# Mutating a minibinder against PilZ

The starting design is an 80-residue helical minibinder that lies across strands and loops of the bacterial pilus assembly protein PilZ.

Target: MEKRGKKRVLKRLSVRFGTQKPDHTAFTHDLSSTGIFLKTTTVFSPNTRLQIELTLPDDKVIHVRGIVMWAKRIPPAFNRVIQKHGMGIHLLDIPDEYKRLIERLHL

Starting binder: MEFDPNSPENLRNQRDYAVMEEHERAAKAIEELKKSDPKEFRRRRKSIFRTVRIKYKIYKSLGVRDIDEYYLGFKILLSQ

The two are predicted to dock like this:
């Protein structure tokens, strides 16, 4: 049984995102019922609102808004050591198509 | 559930982002010193590392995200 935390599943989906226009591209690393982790060097500060176009496995594109919860970017001077960059995003007004995907992934 | 930018979790996330930006600036400054004045870098290396270690201990005790990764990166950057 689920407790307080949300389950996350590794799933790579194509994403376009931005603060006004979704002009940046990335892929998800994992999903939950209410959030995604985007792998990207293009990060924004916490509380930033994002417009997101998510391409689902059936190639349908959905539009969803999100809020940056946390961001990680490794200093360029460290580039040879660690290469994890990205943002944890909380989704708003989650479309039914996303909910059905999450159900299919047993989340 | 209503988003609250002032929740304890969100305040920690904002703090962690600020620390990330601080680390980016520090790493850039060290890299620039190594390139522009290698003699000065060698003279100051121990002092710089001491500062990095003190900050690491403070941020580690506060639970700052990813602080072990940043510390490793600085150790390597300063050892070159």

Binder F3, N13 and Y17 cover a patch around target P46 and M69. Further along helix 1, M20, E24, A27 and E31 follow the target from K72 to F78, a stretch that binder helix 3 also meets. All structures and effects on binding here are computed estimates, not measurements.

Each design mutates the current lead, initially the starting binder.

## Q14->Y, E31->K, D66->N

Binder Q14 grazes target P46 and N47, E31 rests on target A77, and loop residue D66 forms a salt bridge with target K72. Would you expect these mutations to loosen the binder's hold?

Yes, the predicted hold loosens. Y14 hydrogen-bonds to both its neighbours and K31 keeps target A77, but N66 trades the salt bridge for a hydrogen bond. Losing two acids beside a basic target stretch may outweigh the gains.

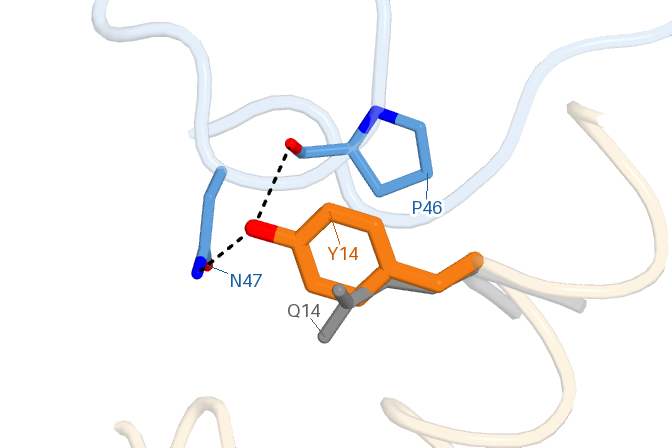
Q14->Y beside target P46 and N47, with the old side chain gray, the new one orange and target residues blue. Here and below, any dashes link polar atoms that lie close in one sampled model; the text goes by what most predictions agree on, which may be fewer bonds.

## Y17->E, E69->Y, Y70->F, L72->E

Binder Y17 covers target F44, S45, P46 and A71. In helix 3, E69 pairs with target K72, Y70 meets target P75, and L72 has no lasting partner. Does the mutated binder bind more or less avidly?

Far less avidly, the prediction suggests. It cannot be placed reliably, so its contacts are unknown. Putting a charge at position 17, against a largely nonpolar patch, is a plausible cause.

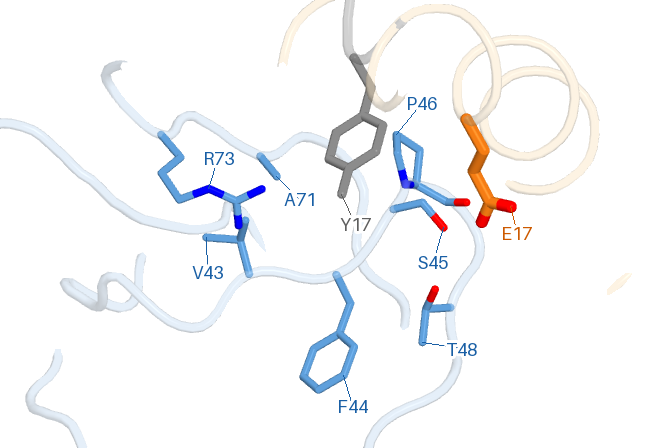
Y17->E, overlaid on the earlier pose, near target F44, S45, P46 and A71.

## F3->Y, N13->Y, E24->M, E31->Q

Binder loop residue F3 lies against target N47, I67 and M69, while N13 touches target P46 and bonds to the target M69 backbone. E24 pairs with target R73, and E31 meets target A77. Do these mutations favour or disfavour binding?

They are predicted to favour it, and all four carry forward. Y3 adds a hydrogen bond to target N47, Y13 leans on target M69 and W70, M24 lies along target R73 and P75, and Q31 retains target A77. The tyrosines may cover the strand surface better, though neither is tested alone.

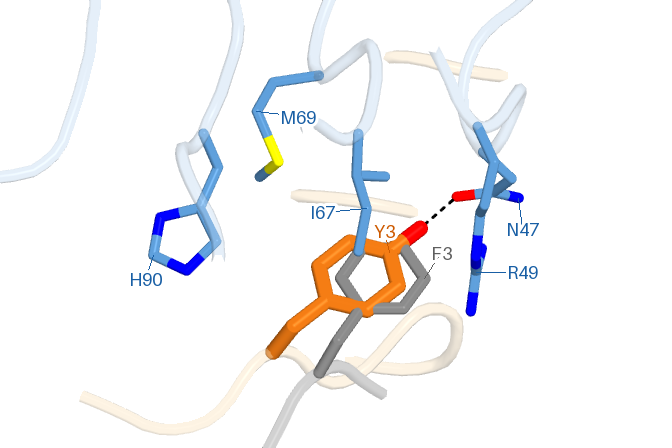
F3->Y with target N47, I67 and M69.

## Y3->F, M20->G, A27->L, K55->A

Binder Y3 hydrogen-bonds to target N47, M20 lines target K72 and R73, and A27 sits against target P75 and F78. K55, in helix 2, has no steady partner. Is this design stronger or weaker than the current lead?

Much weaker, as modelled. F3 loses the hydrogen bond, G20 loses contact, and L27 only brushes target P75. Glycine probably removes packing and destabilizes the helix, while leucine may be too bulky.

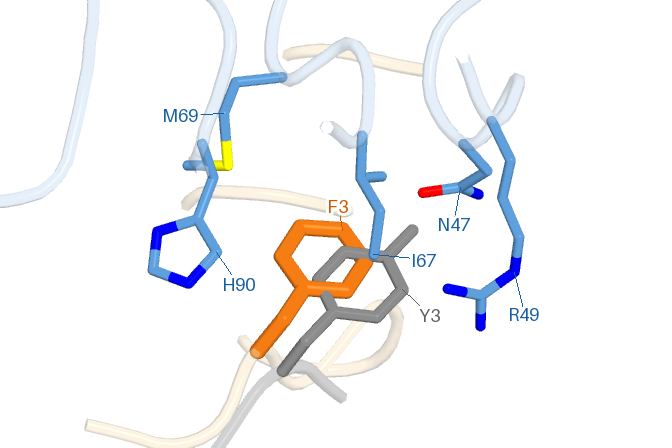
Y3->F with target N47, I67, M69 and H90.

## Y3->E, M20->S, M24->Y

Binder Y3 covers target N47, I67 and M69, while M20 and M24 together span target K72, R73 and P75. Would you expect these mutations to loosen the hold?

Yes, the computed hold loosens greatly. E3 merely skims target H90 and S20 keeps only target K72, although Y24 spreads over target R73 to P75. Lost nonpolar packing at binder positions 3 and 20 is the likely cost.

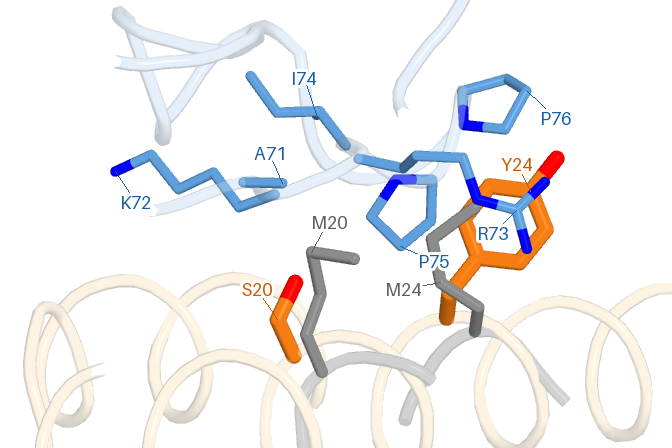
M24->Y and M20->S along target A71 to P76.

## H23->N, M24->E, I67->A

Binder H23 grazes target P75, M24 rests on target R73 and P75, and helix 3 residue I67 has no regular contact. After these mutations, is binding more or less avid?

More avid, by prediction, and this becomes the current lead. E24 regains the salt bridge with target R73 and touches target P76, while N23 and A67 add no contacts. The charge pair may help, but an earlier design improved while losing it, so the other mutations may matter too.

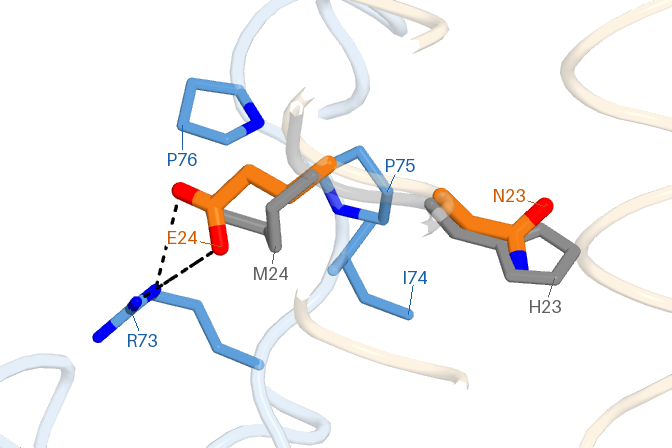
M24->E and H23->N beside target R73 to P76.

## E24->Y, Q31->L, I76->F

Binder E24 pairs with target R73, Q31 meets target A77, and I76 in helix 3 skims target R80. Do these mutations favour or disfavour binding?

They do neither in the prediction, so the lead stays. Y24 lies along target R73 to P76, L31 keeps target A77, and F76 brushes that same alanine. Aromatic packing may offset the missing salt bridge.

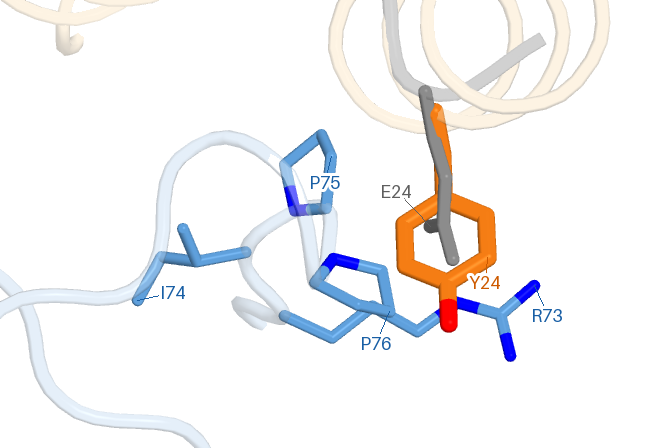
E24->Y beside target R73 to P76.

## P5->G, Q14->M, M20->E, F74->Y

Binder P5 and Q14 lightly touch the region of target N47. M20 lines target K72 and R73, and F74 in helix 3 meets target F78. Is this design stronger or weaker than the current lead?

It is predicted to be much weaker. Yet M14 settles on target P46, E20 bonds to the target R73 backbone, and Y74 keeps target F78. These contacts do not explain the drop, though binder Y17, E24 and Q31 each lose some packing.

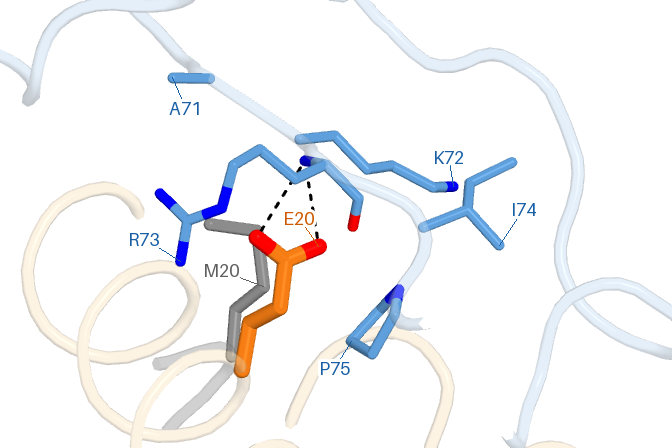
M20->E with target K72, R73 and P75.

## Y13->W, E69->R, L77->Q

Binder Y13 covers target P46, M69 and W70. In helix 3, E69 now only grazes target I74 and F78, and L77 rests on target F78. Would you expect these mutations to loosen the hold?

No, the modelled hold is about unchanged, and the lead stays. R69 reaches target I74 and V81 to Q83, but W13 loses target P46, Q77 makes only glancing contact, and binder D66 loses its salt bridge. Gains and losses may cancel.

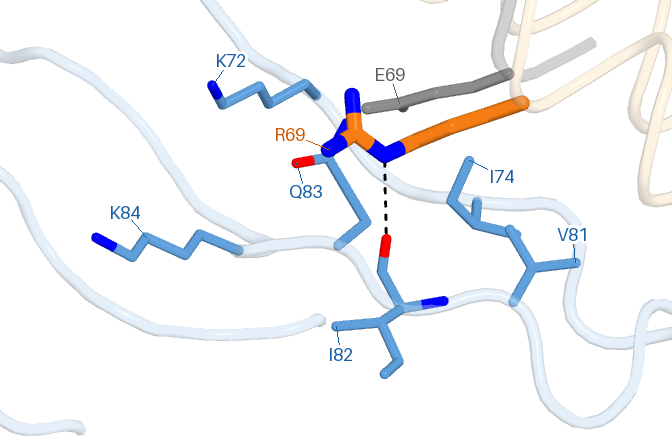
E69->R with target I74, V81, I82 and Q83.

## E69->M

Binder E69 sits at the edge of target I74 and F78. With methionine there, is binding more or less avid?

More avid, the prediction indicates, and the mutation joins the lead. Binder M69 nestles against target P75, F78 and V81, and binder Y70 also gains target F78. A flexible nonpolar chain probably suits this hydrophobic cluster better than a carboxylate.

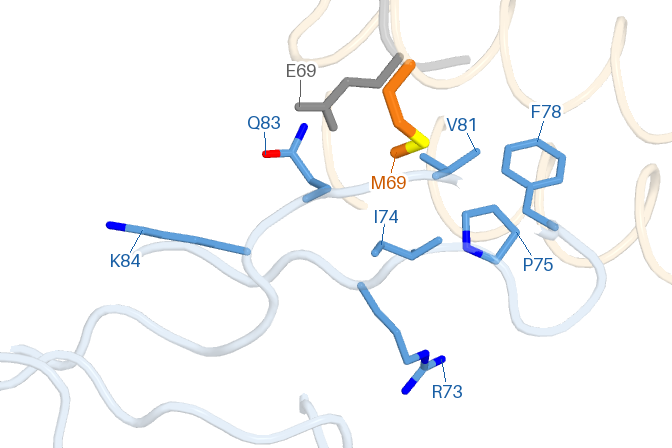
E69->M with target P75, F78 and V81.

## F74->L

The ring of binder F74 lies against target F78. Does leucine favour or disfavour binding?

It strongly disfavours predicted binding. L74 makes no lasting contact, the binder shifts, and E24 and A27 lose packing on the target loop. Leucine is also hydrophobic, so the ring's reach and shape seem to matter.

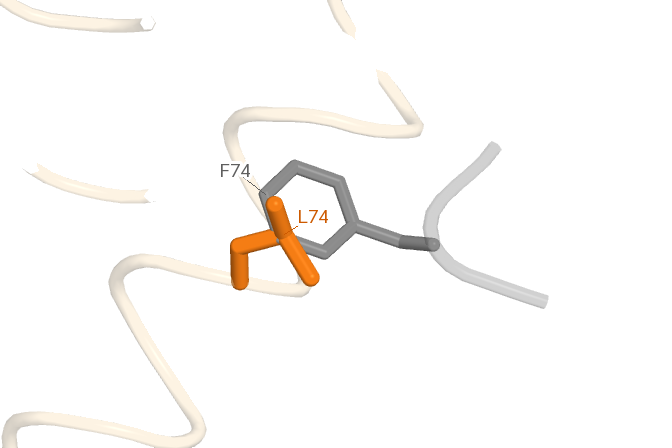
F74->L, with the old binder overlaid on the new pose.

## Q80->L

The binder's terminal Q80 skims target N79. Is the leucine design stronger or weaker than the current lead?

Neither: it is predicted to be about on par and is not kept. L80 finds no steady partner, suggesting that this end contributes little.

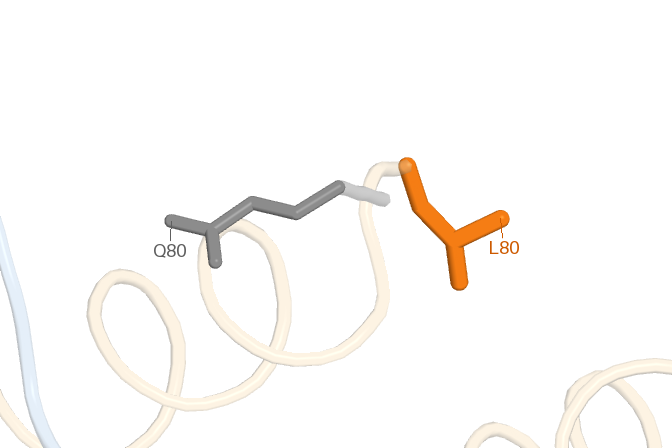
Q80->L, with the old binder overlaid on the new pose.

## Y3->M, P5->Q, M20->F, Q31->R

Binder Y3 hydrogen-bonds to target N47, which P5 grazes. M20 lines target K72 and R73, and Q31 meets target A77. Would you expect these mutations to loosen the hold?

Yes, the predicted hold loosens sharply, leaving no trustworthy placement. Losing the ring at position 3 or crowding position 20 could be responsible, but there are no contacts to check.

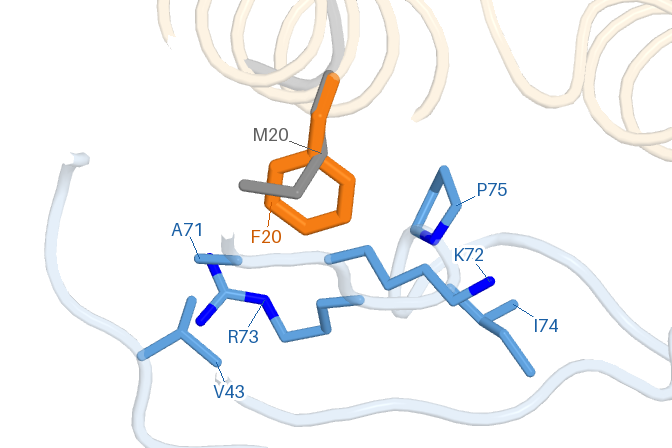
M20->F, overlaid on the earlier pose, near target K72 and R73.

## M69->I

Binder M69 reaches target P75, F78 and V81. With isoleucine there, is binding more or less avid?

Far less avid, as computed. Binder I69 loses touch with the target, the pose moves, and binder E24 and A27 lose packing. The shorter, branched chain probably cannot reach where methionine does.

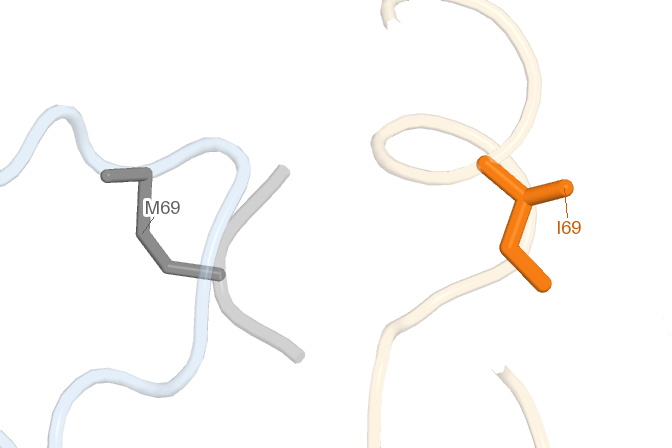
M69->I, with the old binder overlaid on the new pose.

## Y3->E, Y13->N, E22->G

Binder Y3 and Y13 together cover target P46, N47, I67, M69 and W70, while E22 in helix 1 has no regular partner. Do these mutations favour or disfavour binding?

They disfavour it in the model. E3 touches target M69 and H90 but leaves target N47 and I67. N13 bonds to the target M69 backbone and keeps target W70. That bond probably cannot replace two rings, and glycine may weaken the helix.

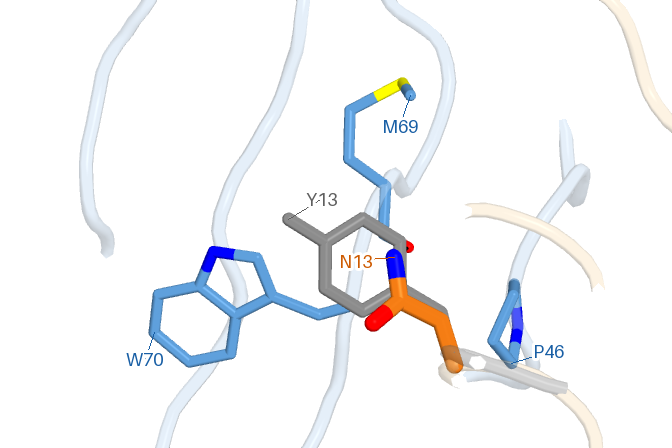
Y13->N with target P46, M69 and W70.

## Y17->L, E24->T, F74->L

Binder Y17 covers target F44 to P46 and A71, E24 pairs with target R73, and F74 meets target F78. Is this design stronger or weaker than the current lead?

Much weaker by prediction, with no dependable pose. F74->L is damaging alone and may be enough to explain this, leaving the other mutations' effects unknown.

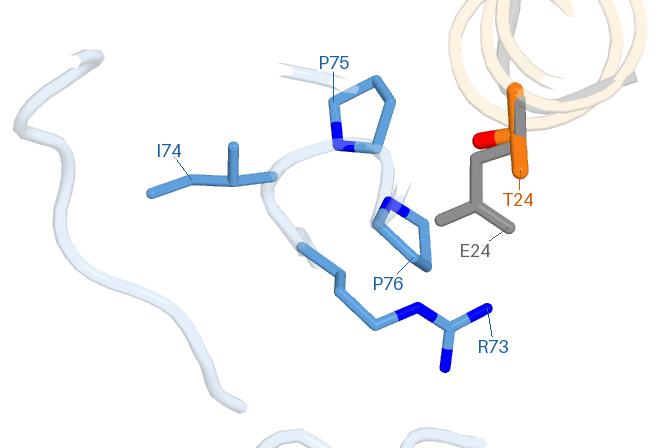
E24->T, overlaid on the earlier pose, near target R73 to P76.

## What PilZ wants from a binder

The best design is the lead produced by E69->M, which also carries F3->Y, N13->Y, H23->N, E31->Q and I67->A. Its interface is confidently modelled, and its predicted binding is far better than the starting design's.

Final binder: MEYDPNSPENLRYQRDYAVMEENERAAKAIQELKKSDPKEFRRRRKSIFRTVRIKYKIYKSLGVRDADMYYLGFKILLSQ

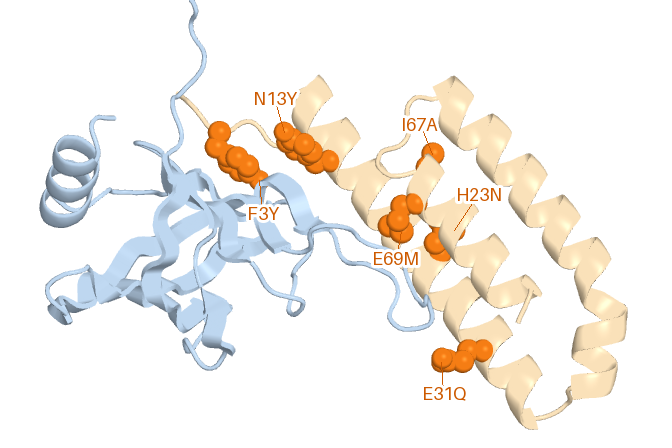
The final complex, with the target pale blue, the binder pale orange and side chains that differ from the start as orange spheres.

The predictions most clearly favour flexible methionine at binder position 69 and phenylalanine at 74, both against the hydrophobic loop around target F78. Single mutations support each, and shorter, branched replacements fare badly.

Less directly, they favour aromatics at binder positions 3, 13 and 17 over the patch around target P46 and M69, and methionine at 20 along target K72 and R73. Binder E24 and D66 complement those basic residues, although position 24 also appears to accept methionine or tyrosine.

The predictions argue against acids at binder positions 3 and 17, and against small or charged residues at 20. Extra hydrogen bonds seem a poor trade for lost packing.